User: The target is the type VI secretion system tube protein Hcp from Verrucomicrobiaceae.

Target sequence: MKAIPSLSRTLALTVPAVALSLTGAHAASDYLLEIEGIKGESTDDKHRDAIEIESFSWGATNDGIAKAITFSLGKRIDKSSPLLFLACAKGNHIPQAILTCRKSGGDGKPLDYYVITLSDILISSYQSGGGGGAGGATNTLPVDQISFNYHKIKFEYRRMLETGQLEDPVIAEYDFGTSSK

Starting minibinder: SLLQIFRQLEQLAEQIIQLNFQLRVAIADYYDNLEEQVREAGGPEARIAELRRQRRAAAQESMNAQNQVFVFLVEVRDWIEYLEEEEEERRRQ

Modelled complex:
């Protein structure tokens, strides 16, 4: 009898959300992560050797004390992966990481509309996994995920005008004092 | 005990996070296969770019769902910490 009904529901909920994204999503941005001493494979003129990020999430809650939600980043395996793994395993302190989100301006050039700077970072987890590529596909790259604990965040946003230009940034900074768990 | 239930909730939440990672692995495999098929058929770069946008959007949806689990974990871990301190206080008396 239904031995895993709640897990099946979790997977079913996830699958329909993915299917809806497949049919209508076009709001995805290019995400580039820069960490001093850890090079990725980006060939972007402004962010050369940045780590290409496919997805990310973060947040904060406040129920009397501000707490950071884990900062998670999804990427494909690249030359940064061994160094990110090693930094996680050794518990290295990373002074700063900068995540830049870009979208096309009116002339097709990418514009840095959303920039997050994290300070005093520990990589709290590193995961890597591959799907194997059914049907003989040979270009399937494994997927990585990394998570950050950090003390400080700086959050910059620039509205893109209909002309394709960016307004001046709106900036917020916050120091949580203790890395998020 | 209440502490044991919260520890079980933490473990289940962590399993859901792992499944969301595995889902992103499956999403990548799915779209990599589609992109390869389009390239082998001589399809235009615009279709490959659209597939890559769709892949990123699907990966982001999975990441957003995972983030909701992390929000739940903040509460669960707060309860575990509170209940462990209560239990230790009783042992000191």
């Amino acid at each position: 009898m239904k031995a895993i009904p709640s897990l099946s529901r979790t997977l079913a909920l996830t699958v329909p959300a993915v299917a809806l994204s497949l049919t209508g999503a076009h709001a995805a941005s290019d995400y580039l992560l820069e960490i001093e001493g850890i090079k990725g494979e980006s060939t972007d003129d402004k962010h050369r050797d940045a780590i290409e990020i496919e997805s990310f999430s973060w947040g904060a809650t406040n129920d009397g004390i501000a707490k950071a939600i884990t900062f998670s980043l999804g990427k494909r395996i690249d030359k940064s992966s061994p160094l990110l793994f090693l930094a996680c395993a050794k518990g290295n302190h990373i002074p700063q990481a900068i995540l830049t989100c870009r979208k096309s301006g009116g002339d097709g050039k990418p514009l840095d509309y959303y920039v997050i700077t994290l300070s005093d970072i520990l990589i709290s987890s590193y995961q890597s996994g591959g799907g194997g590529g059914a049907g003989g596909a040979t270009n399937t790259l494994p997927v990585d995920q990394i998570s950050f604990n950090y003390h400080k965040i700086k959050f910059e946003y620039r509205r893109m005008l209909e002309t394709g230009q960016l307004e001046d940034p709106v900036i917020a900074e916050y120091d949580f004092g203790t890395s998020s768990k | 005990s209440l502490l044991q239930i919260f520890r079980q909730l933490e473990q289940l939440a962590e399993q859901i996070i792992q499944l969301n990672f595995q889902l992103r692995v499956a999403i990548a495999d799915y779209y990599d296969n589609l992109e390869e098929q389009v390239r082998e058929a001589g399809g235009p770069e615009a279709r490959i770019a659209e597939l890559r946008r769709q892949r990123r959007a699907a990966a982001q949806e999975s990441m957003n769902a995972q983030n909701q689990v992390f929000v739940f974990l903040v509460e669960v871990r707060d309860w575990i910490e509170y209940l462990e301190e209560e239990e230790e206080e009783r042992r000191r008396q």

All structures and effects on binding here are a model's predictions, and none has been measured.

What does the binder change N67F do?

Model: N67F is a large predicted loss. In the starting design, N67 on the binder's second helix rests against target S57. With phenylalanine there, the binder has no reliable modelled placement, so its new contacts are unknown. The bulky ring may be hard to fit among its present neighbors. The starting design remains the running best.

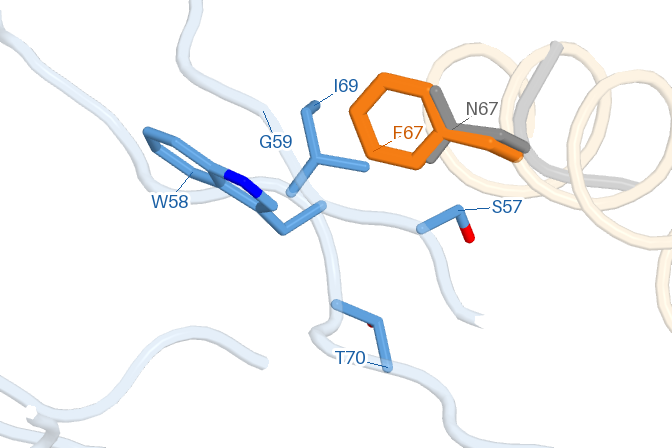
N67F overlaid on the earlier pose near target S57, W58 and I69, with the old side chain gray, the new one orange and target residues blue. Dashes in these pictures mark polar contacts in a single prediction; the text counts only contacts that most of the models share.

User: What about N67F together with F21Y?

Model: This variant also ranks far worse. Binder F21, on the first helix, lies across target Q127 to G129 and V143 to Q145. Tyrosine keeps that ring and adds a hydroxyl, but the complex is again too uncertain to interpret. Since N67F alone already ranks so poorly, this says little about tyrosine itself. Neither change is kept.

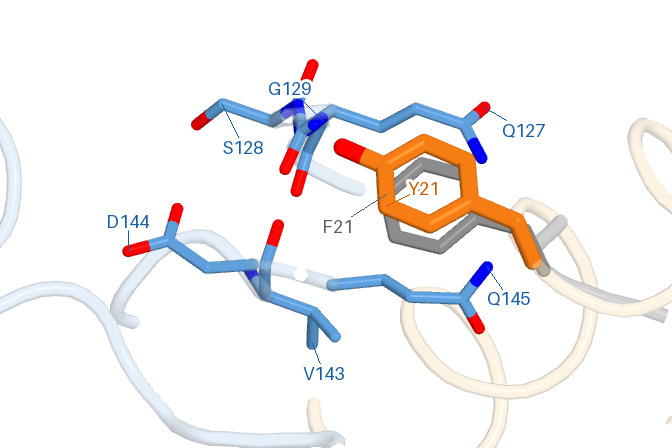
F21Y overlaid on the earlier pose, beside target Q127, G129, V143 and Q145.

User: And N67F with F70D?

Model: That pair is expected to give a stronger binder and becomes the running best. Binder F67 now reaches beyond target S57 to W58, G59 and I69. A helical turn away, binder F70 had leaned on target T70, whereas D70 only grazes I69, T70 and S72.

F70D is all that separates this variant from N67F alone, so it accounts for the reversal. Perhaps rings at both positions crowd this surface, and the smaller aspartate lets F67 settle. Whether F70D would help by itself is unknown.

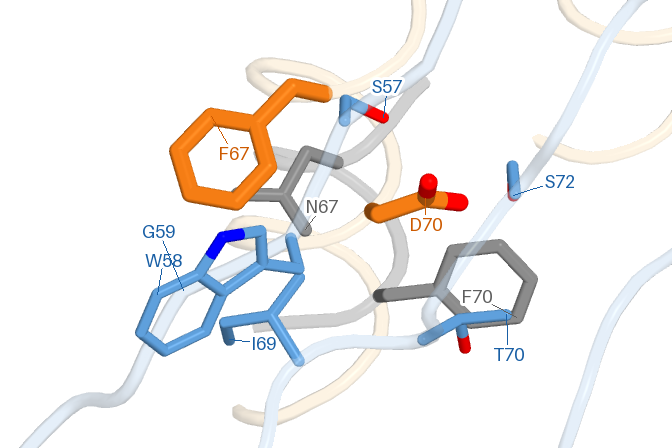
N67F and F70D with target S57, W58, G59, I69, T70 and S72.

User: From there, what happens with F21Y and D29A?

Model: They bring a predicted gain, and both carry forward. Binder Y21 stays against target Q127, V143 and Q145 and adds hydrogen bonds to the backbone of G129 and V143. Further along the first helix, A29 gives up the aspartate's hydrogen bonds to the backbone of target G133 and G135, and just brushes G131, A137 and T140. Binder D32 also gains a hydrogen bond to the backbone of target L141.

Tyrosine plausibly suits a site offering both a packing surface and free backbone groups, but the credit cannot be divided between the changes.

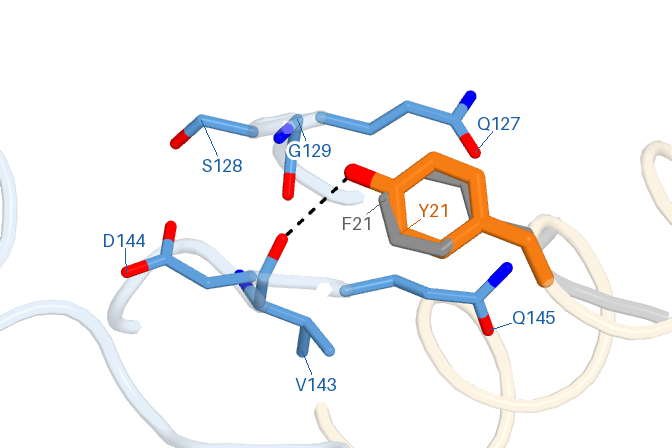
F21Y among target Q127, G129, V143 and Q145.

User: How do I16V and Q68K fare?

Model: They rank about level with the running best and are not kept. Binder I16 lightly touches target L13, and the shorter valine loses that touch. Position 68 has no lasting target contact as glutamine or lysine. A salt bridge appears between binder R56 and target D30, without a net predicted benefit.

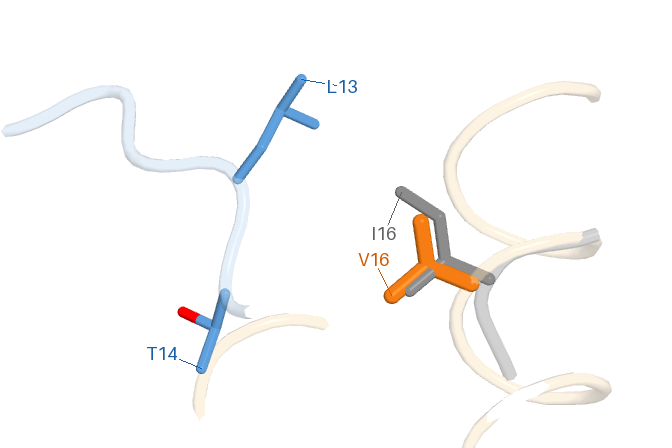
I16V near target L13 and T14.

User: What does Q66S do?

Model: It is computed to be neutral, so Q66 stays. This glutamine on the binder's second helix only skims target S72 and Q145, and serine makes no persistent contact. Such a glancing interaction seems to contribute little.

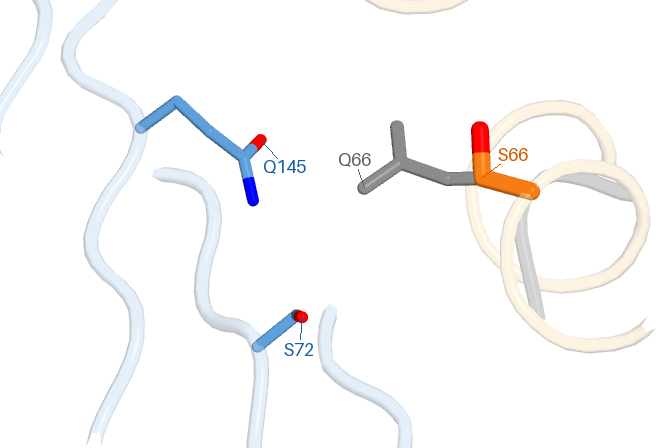
Q66S near target S72 and Q145.

User: What about N20Y?

Model: N20Y is expected to help, and it joins the running best. On the first helix, binder N20 has no stable partner on the target, while Y20 hydrogen bonds to the backbone of T14 in a target loop. Binder D70 also gains a hydrogen bond to target S72. The benefit belongs to this change, though the contacts alone cannot say whether it comes from the new bonds, the aromatic ring or the replacement of asparagine, a poor helix former.

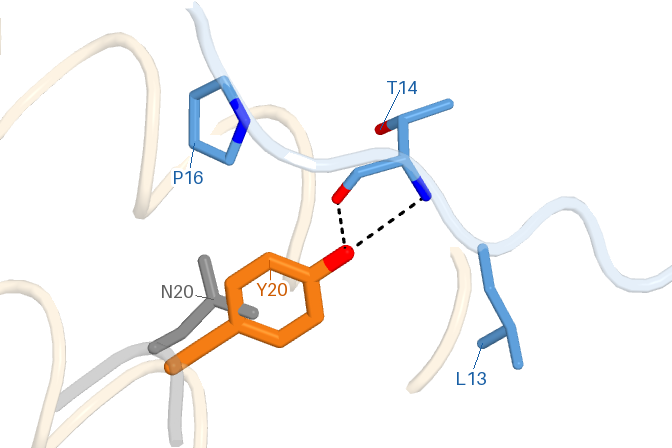
N20Y beside target L13, T14 and P16.

User: And R24H with N33Q?

Model: This variant is expected to be a weaker binder and is dropped. Both changes lie on the first helix. Binder H24 hydrogen bonds to target Q145, as R24 does, and Q33 grazes target A134, where N33 had no regular contact. Binder Y21 even adds packing against target S128, and binder Q66 a hydrogen bond to target Q145.

These contacts do not explain the loss. Arginine's reach or charge may matter, but neither change is seen alone.

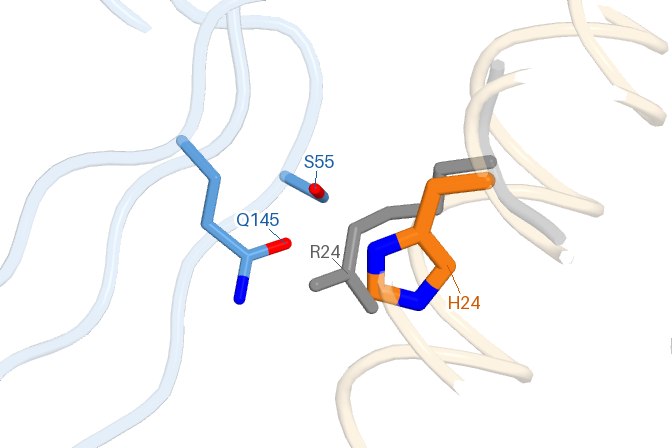
R24H with target S55 and Q145.

User: What happens with W79F?

Model: The ranking hardly moves, and W79 is retained. Late in the binder's second helix, the tryptophan lies against target I4 and P5 and hydrogen bonds to the backbone of P5 and S6. Phenylalanine, which lacks the indole NH, keeps only the packing with P5, and binder F72 loses touch with target L7. Those interactions with the target's N-terminal stretch appear dispensable.

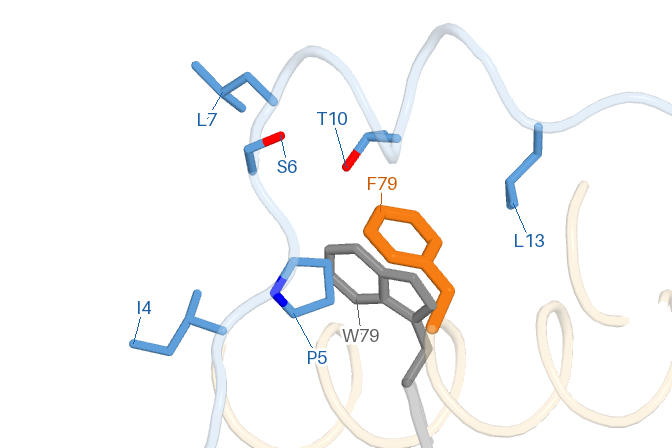
W79F beside target I4, P5, S6 and L7.

User: How about Y82R, a turn further along?

Model: There is no clear predicted gain or loss. Binder Y82 rests on target K2 and P5, whereas R82 sits near the like charge of target K67. The binder also shifts, and its F72 leaves target L7. That looks unfavorable, so the contacts do not account for the even result. The running best keeps Y82.

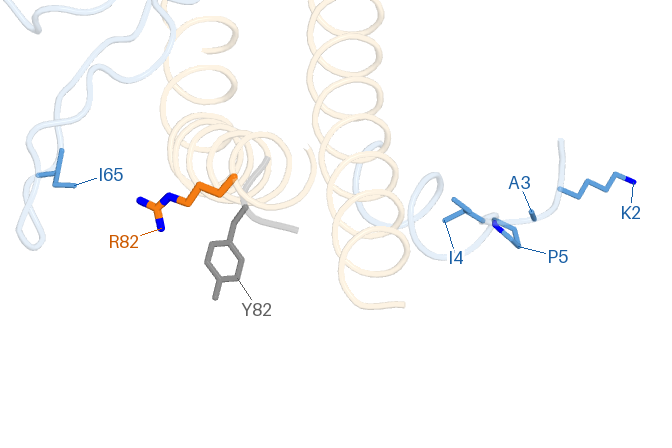
Y82R with target K2, I4, P5 and I65.

User: What if F72 itself changes, as F72L?

Model: F72L ranks about the same and is not adopted. The binder's ring nestles against target L7 and L11, while leucine meets L13 instead. One hydrophobic contact may simply substitute for another along this leucine-rich loop.

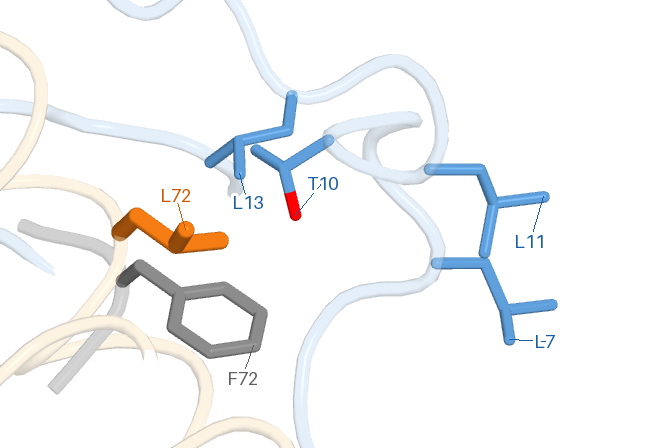
F72L among target L7, L11 and L13.

User: What do L23E and V69A do together?

Model: They are expected neither to help nor to hurt, and both are left behind. Binder E23 packs against target P16 as leucine does, presumably through its methylene groups. Binder position 69 only brushes target L11 with either side chain. New packing of binder Y30, Q68 and Y82 against target L20, A12 and I4, respectively, does not lift the ranking.

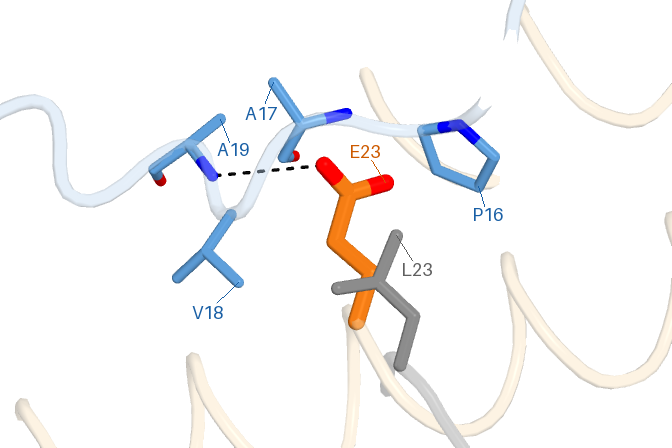
L23E near target P16, A17 and V18.

User: And A29V?

Model: Predicted binding is essentially unchanged, so A29 stays. Valine fits more closely against target G131 and T140, which the binder's alanine scarcely reaches. These loops may be too flexible to reward a little extra hydrophobic bulk.

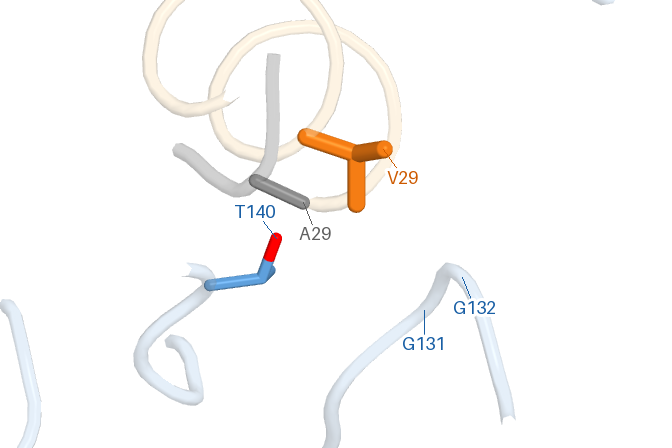
A29V beside target G131, G132 and T140.

User: What about Q54N with D78E?

Model: The pair is computed to be neutral and is not carried forward. Early in the binder's second helix, Q54 lies against target L22, while N54 hydrogen bonds to the backbone of target T23 and A25. Binder E78 preserves the aspartate's packing with target P5 and K67 and its salt bridge to K67, suggesting that either acid can serve. Binder V71 and Y82 also pick up contacts with target R9 and I4, respectively.

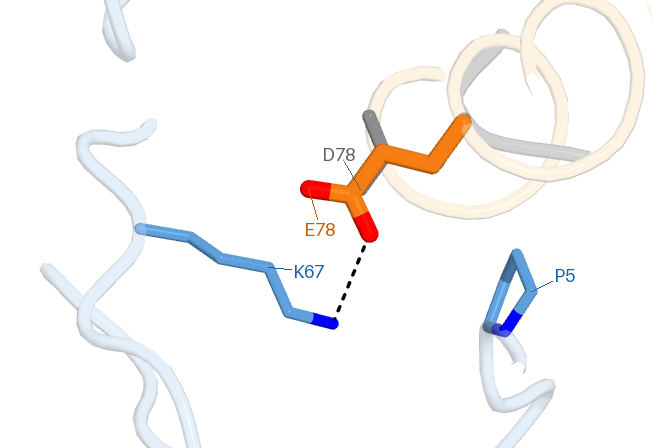
D78E with target P5 and K67.

User: What does Y20F do?

Model: It ranks alongside the running best, which keeps Y20. Removing the hydroxyl removes the hydrogen bond to the backbone of target T14, and binder F20 has no sustained target contact. That bond is therefore unlikely to explain the predicted gain from N20Y. Something both aromatic residues share, perhaps a better fit to the helix than asparagine, is more plausible.

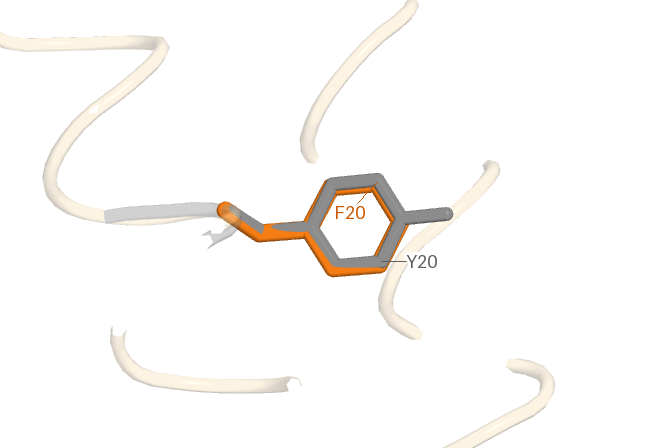
Y20F with the old binder overlaid on the new pose and no target residue near enough to draw.

User: Which design is best overall?

Model: It carries N20Y, F21Y, D29A, N67F and F70D. It ranks far better than the start, and its interface is predicted with confidence.

Its sequence is: SLLQIFRQLEQLAEQIIQLYYQLRVAIAAYYDNLEEQVREAGGPEARIAELRRQRRAAAQESMNAQFQVDVFLVEVRDWIEYLEEEEEERRRQ

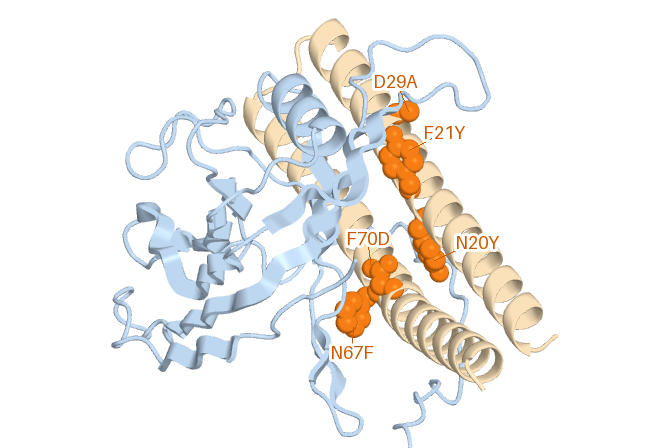
The whole final complex, with the target pale blue, the binder pale orange and side chains that differ from the start as orange spheres.

User: What does this target want from a binder?

Model: The predictions favor helices that lay aromatic side chains across the target's strands, with polar contacts around them. On the first helix, binder Y21 combines packing with hydrogen bonds to the backbone of target G129 and V143. Binder R24 bonds to target Q145, and binder D32 pairs with target R76. An aromatic residue is preferred over asparagine at binder position 20, and alanine or valine serves at 29.

On the second helix, binder Q60 and M63 cover the area around target S55 and F56, though neither is varied. Binder F67 is favored against target S57 to G59 and I69 when accompanied by the small, polar D70, and either acid at binder position 78 can pair with target K67.

The predictions argue against phenylalanine at both 67 and 70, and against combining R24H with N33Q. Binder positions 72, 79 and 82, facing the target's N-terminal stretch, tolerate the substitutions tried, and extra contacts with that stretch do not by themselves signal a predicted gain.